# Substitutions in a minibinder against a Lutibacter excisionase-family DNA-binding protein

Target, a DNA-binding domain-containing protein of the excisionase family from Lutibacter: MENPFEIIIEKLTAIETRISSIENRLLISNAVLDLEVMSLNQLCNHYDLTKSFVYKKTHNREIPHYKKGKRLVFKKDEIDAWLLKNKVKTMADLQREATKYSISKIK

Starting minibinder, the first template: SNNMSKKGKKKLKRIIYKIGMKIFLRLKKRIKRLIKKVKRLVKKYKKKGDKILFKIYQNILKEAYDLLNELYETAREVEREYGN

The predicted pose of the binder on its target:
């Protein structure tokens, strides 16, 4: 039987580490909610996406994004909408949506 | 040496109990504050209809409750082993 103090401290330390992990995720999410826009790192952390996936989507112009110099910038409301719609959309669906907006702007 | 170890073991158990309970109370306060904050966020985004953020905060709330339960289990272990 090892040191009883060590056993208790190990358990409490593991619990404290997990508390800190939750607090950090809340802090990151709150910072994103306070900003209308996100960096690539913020986007990936908030939505659990890889940078490789996002770079592919920006290269193919399949995810809403903006460029500020060399940096990618993402609007949170546009990404939320894109995530809700993207699983079922085809290129035909996207084209129909663009045509709808063009027609509405004519009048 | 066994005489000192018997008296020393009782003093050690009392010290471990006090330290363990002090840490438990500090972590309990942190977890409860965290749960209160997350509950407000869950309600906020449920009202707003934000399904993504609602689910994110709902999962965090579940993790926080699981963690509070684990903390209480550890405190009960401290009490059982060192609480006399």

All structures and effects on binding are computed estimates, not measurements.

## Design 1: Y57L and A64H

In the binder's second helix, Y57 rests against target L26 and L33, and A64 grazes target I22. The predicted effect of replacing both is negative, so the template is kept. No reliable pose emerges, leaving it unclear whether the lost ring or the added bulk matters more.

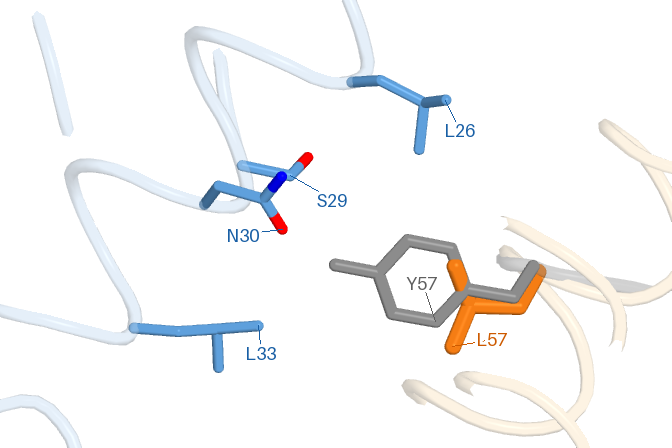
Y57L overlaid on the template's pose near target L26, S29, N30 and L33, with the old side chain gray, the new orange and target residues blue. Throughout, dashed lines are the polar contacts of just the one model drawn; the text counts only contacts that most of the models share.

## Design 2: R30F, L41F and Y57W

Binder R30, in the first helix, forms salt bridges with target E16 and E23, hydrogen-bonds to S20 and lies against I19. Binder L41 skims target L26 and N30, while Y57 covers L26 and L33. Predicted binding is essentially unchanged, and the template stays. F30 meets target I19 and E23, F41 spans L26, S29, N30 and L33, and W57 reaches R25, L26 and S29. Broader packing may offset the lost salt bridges.

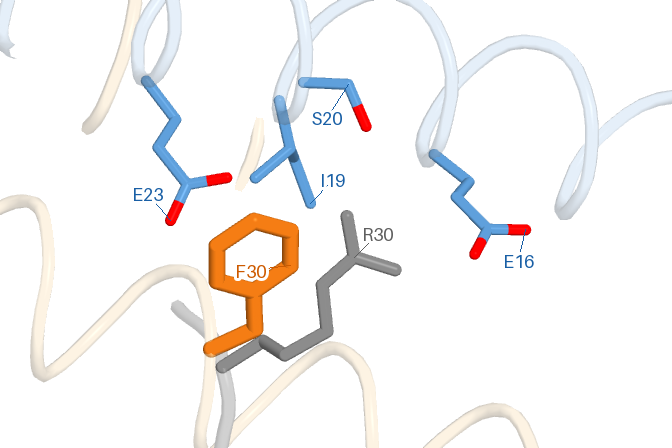
R30F with target E16, I19, S20 and E23.

## Design 3: L27H, L67Y and V78I

Three aliphatic binder residues change: L27 contacts target L12, E16 and I19; L67 contacts I15, R18 and I19; and V78 contacts I8. The modelled interface deteriorates, and the substitutions are dropped. I78 retains target I8, but H27 loses L12, and Y67 trades I15 and I19 for I22. Poorer coverage of this hydrophobic stripe is a plausible cause.

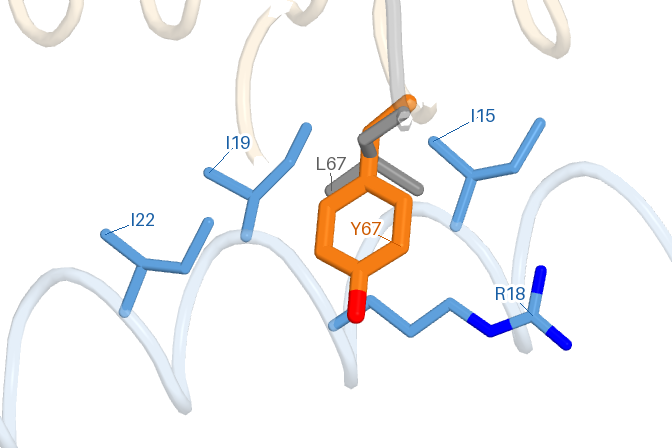
L67Y with target I15, R18, I19 and I22.

## Design 4: L27I and Y82F

Binder L27 sits against target L12, E16 and I19, and Y82, near the binder's C-terminus, against P4 and I8. The predicted effect is neutral, leaving the template in place. I27 gives up target I19 while F82 adds F5, so these conservative changes may roughly cancel.

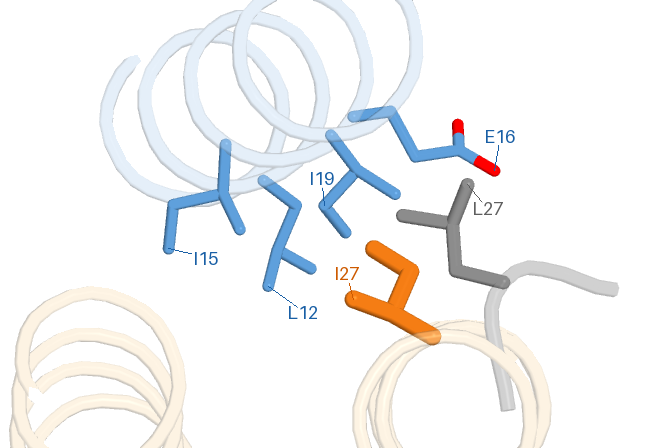
L27I with target L12, I15, E16 and I19.

## Design 5: I19F, L27Y and L34Y

Along the binder's first helix, I19 touches target F5, L27 touches L12, E16 and I19, and L34 touches I22. With all three made aromatic, the design is expected to be a much weaker binder and is discarded. It has no dependable pose. The rings may together crowd the target helix, but none can be singled out.

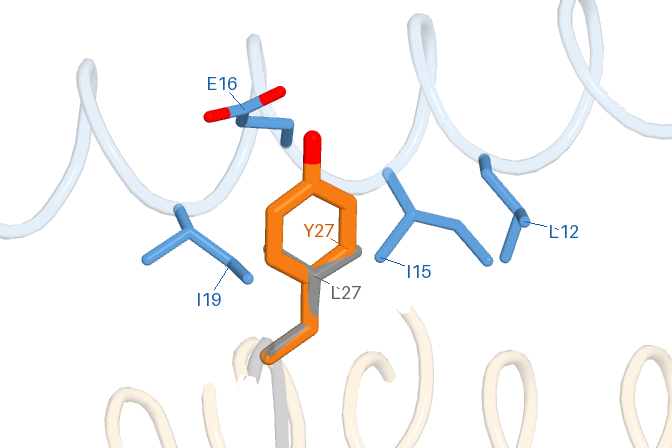
L27Y overlaid on the template's pose near target L12, I15, E16 and I19.

## Design 6: K37E and Y57F

Binder K37 only brushes target L26, whereas Y57 leans on L26 and L33. The modelled interface is about as good as before, and the template is retained. E37 lightly touches target N30, and F57 holds L26 but not L33. The tyrosine hydroxyl appears dispensable here, and the charge reversal tolerable.

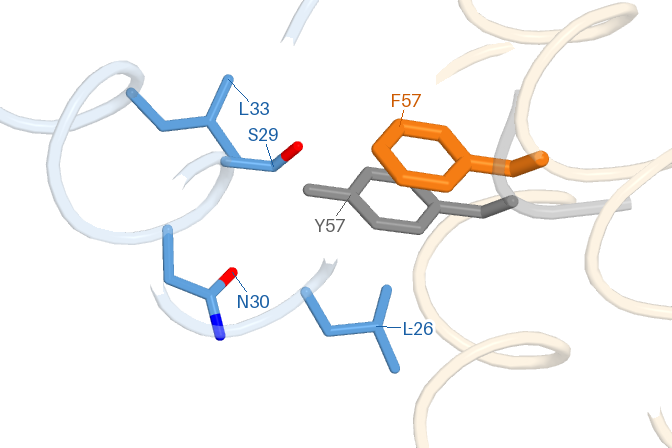
Y57F with target L26, S29, N30 and L33.

## Design 7: L34T and T74D

Binder L34 contacts target I22, and T74 contacts target L12. Predicted binding hardly moves, so neither substitution is adopted. T34 now meets target I19, and D74 lies against K11 without forming a salt bridge. Position 34 apparently can do without a large hydrophobic side chain.

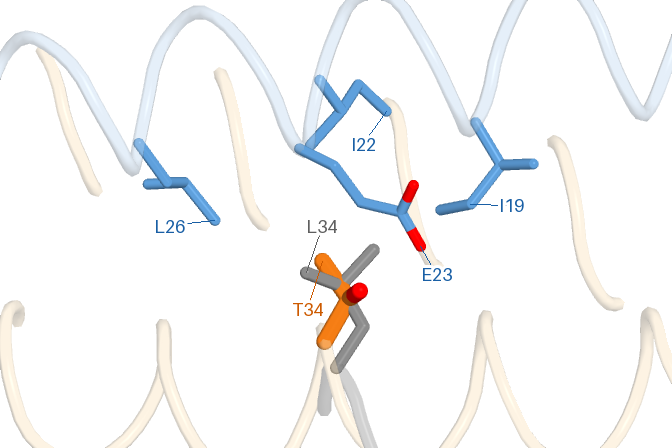
L34T with target I19, I22, E23 and L26.

## Design 8: L34W and A64H

Binder L34 and A64 approach target I22 from different helices, the alanine only just reaching it. This design is predicted to bind more weakly and is set aside. H64 presses on target I22, W34 contacts L26 and hydrogen-bonds to E23, and binder L67 loses target I15. Despite the new contacts, the added bulk may disturb the fit.

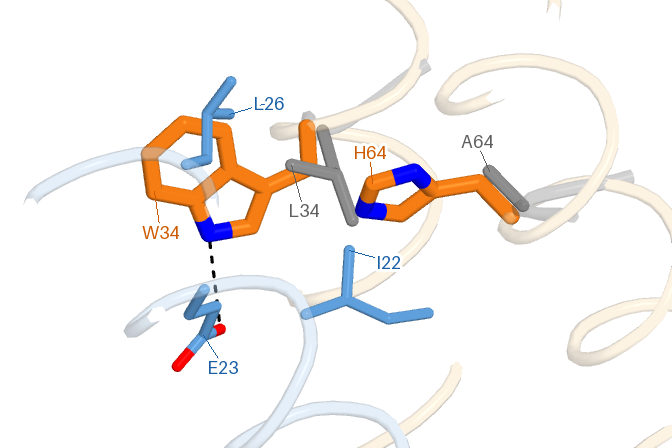
L34W and A64H with target I22, E23 and L26, the template overlaid on the new pose.

## Design 9: E63K and T74Q

In the binder's second helix, E63 forms a salt bridge with target R25, and T74 rests on L12. The modelled interface improves, and this design becomes the template. K63 pairs with target D48, although it lies near the like-charged R25, and Q74 lies along K11. Binder I56 gains target H46, while N59 and I60 engage R25. This wider footprint may explain the gain, which cannot be assigned to either substitution alone.

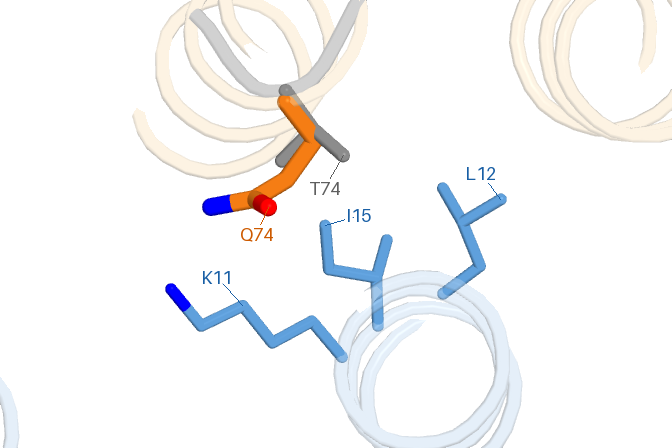
T74Q with target K11, L12 and I15, the previous template overlaid on the new pose.

## Design 10: L27F, L34V and Y65L

In the new template, binder L27 contacts target L12, E16 and I19, L34 contacts I22 and E23, and Y65 has no consistent partner. The design is predicted to bind more tightly, and all three substitutions are carried forward. F27 adds target I15, V34 only grazes I22, E23 and L26, and L65 stays off the interface. Binder I16 and F24 also gain target I8 and L12, respectively. A nonpolar ring plausibly suits this stripe better than the more polar histidine or tyrosine, though no design isolates it.

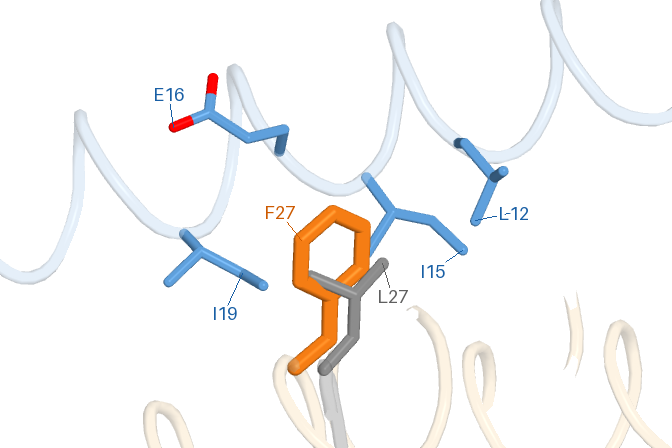
L27F with target L12, I15, E16 and I19.

## Design 11: R30Q, L53Y and E70Y

Binder R30 bridges target E16 and E23, E70 pairs with R18, and L53 rests on L33. The predicted effect is strongly negative, and the template stands. Q30 keeps target I19 and hydrogen-bonds to E23, Y70 contacts I15, and Y53 adds H46 and a hydrogen bond to K76. These contacts probably fail to repay the lost salt bridges.

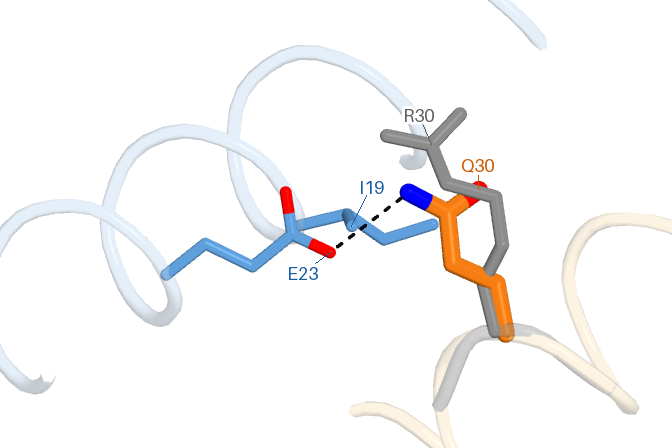
R30Q with target I19 and E23, the template overlaid on the new pose.

## Design 12: N59D, A64M and V78S

Binder N59 hydrogen-bonds to target R25, A64 skims I22, and V78 has no stable contact in this template. Much weaker binding is expected, and the design is dropped. No convincing pose is found, so the cause is uncertain, although enlarging position 64 again accompanies a decline.

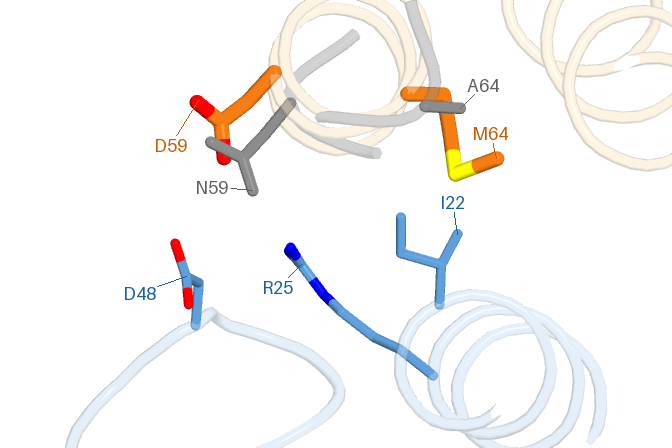
N59D and A64M overlaid on the template's pose near target I22, R25 and D48.

## Design 13: L12Q and I60V

Binder L12 lies against target F5, and binder I60 against target R25. The modelled interface deteriorates sharply, so the template is unchanged. Q12 has no lasting contact, V60 scarcely reaches target I22 and R25, and binder F27 loses target I15. Less hydrophobic packing at both sites is a likely reason.

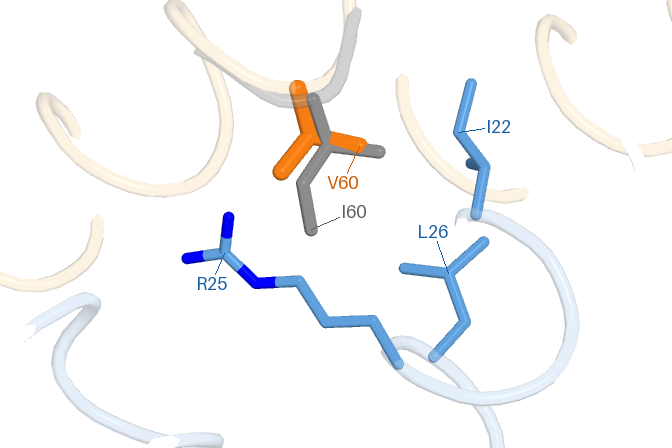
I60V with target I22, R25 and L26, the template overlaid on the new pose.

## Design 14: F27L, Q74D and E77I

Binder F27 covers target L12, I15, E16 and I19, Q74 touches K11 and I15, and E77 forms a salt bridge with K11. The design is predicted to bind far more weakly and is not kept. Both L27 and D74 lose target I15, and I77 exchanges the salt bridge for contact with I8. Since D74 was tolerated in design 7, the combined losses may matter more than the aspartate itself.

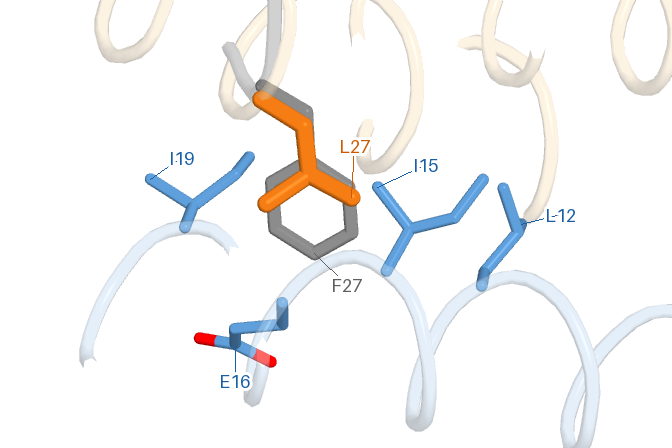
F27L with target L12, I15, E16 and I19, the template overlaid on the new pose.

## Design 15: I16F and R30S

Binder I16 contacts target F5 and I8, while R30 engages E16, I19, S20 and E23. A large negative effect is predicted, and the template remains. F16 keeps only target F5, and S30 hardly reaches I19 and E23. Serine loses the salt bridges without the added packing seen in design 2, which probably contributes.

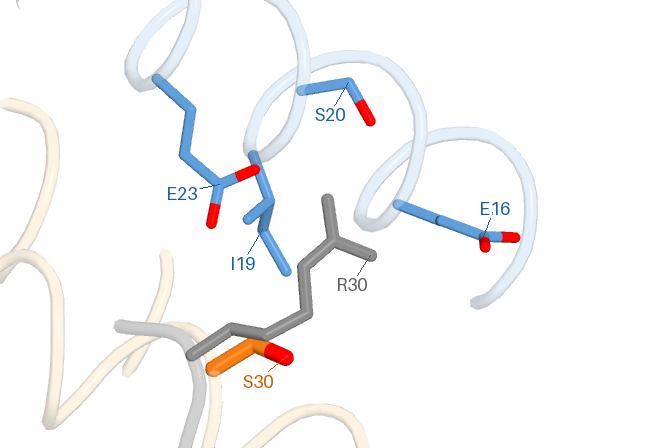
R30S with target E16, I19, S20 and E23.

## Design 16: L12I and A64L

Binder L12 touches target F5, and A64 sits at the edge of contact with target I22. This design is expected to be a far weaker binder and is discarded. I12 makes no persistent contact, L64 presses on target I22, and the pose shifts. Either the missing F5 contact or crowding at position 64 could be responsible.

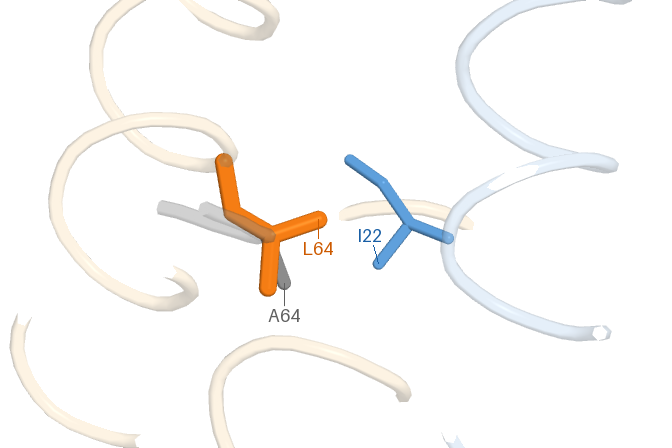
A64L with target I22.

## Design 17: Y17A and I56S

Binder Y17 has no regular target partner, whereas I56 nestles against target H46 and Y47. The modelled interface deteriorates markedly, and the template is kept. A17 brushes target I8, S56 barely reaches R25 and H46, and binder I52 loses target D80 and L84. Serine may be too small and polar to secure this end of the interface, though Y17A could also contribute.

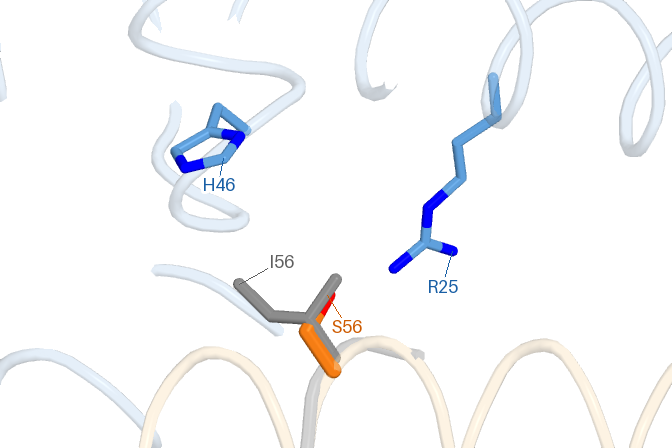
I56S with target R25 and H46, the template overlaid on the new pose.

## What the predictions favor

Design 10 is the best overall, combining L27F, L34V, E63K, Y65L and T74Q. Its interface is modelled with confidence, and it is predicted to bind far more tightly than the starting minibinder.

Final sequence: SNNMSKKGKKKLKRIIYKIGMKIFLRFKKRIKRVIKKVKRLVKKYKKKGDKILFKIYQNILKKALDLLNELYEQAREVEREYGN

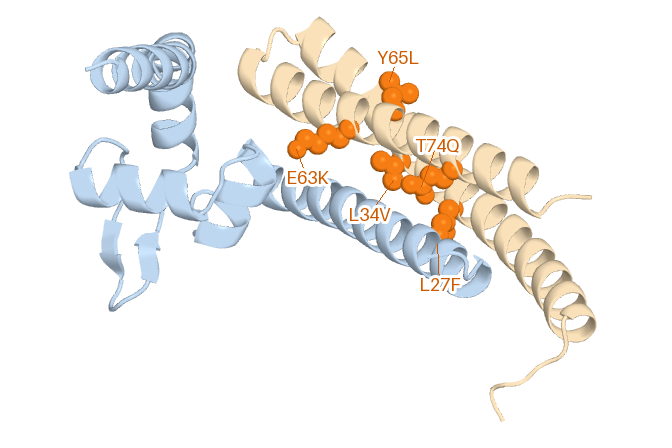
The final complex, with the target pale blue, the binder pale orange and side chains that differ from the start as orange spheres.

Because substitutions were always combined, preferences at single positions remain inferences. The predictions favor nonpolar coverage of the target's long helix: binder L12 and I16 at target F5 and I8, F27 across L12, I15 and I19, L67 and L71 alongside, and an aromatic residue at binder position 57 against target L26. Binder I56 and I60 extend the packing to target H46, Y47 and R25.

Around this core, the favored design matches charges, pairing binder R30 with target E16 and E23, K63 with D48, E70 with R18, and E77 with K11. Binder Q74 lies along target K11 and I15.

Near target I22, the predictions favor compact side chains, with alanine at binder position 64 and valine at 34. They argue against bulk at either site, polar rings at 27, replacing L12, shrinking I56 or I60, and giving up salt bridges without substantial packing in return.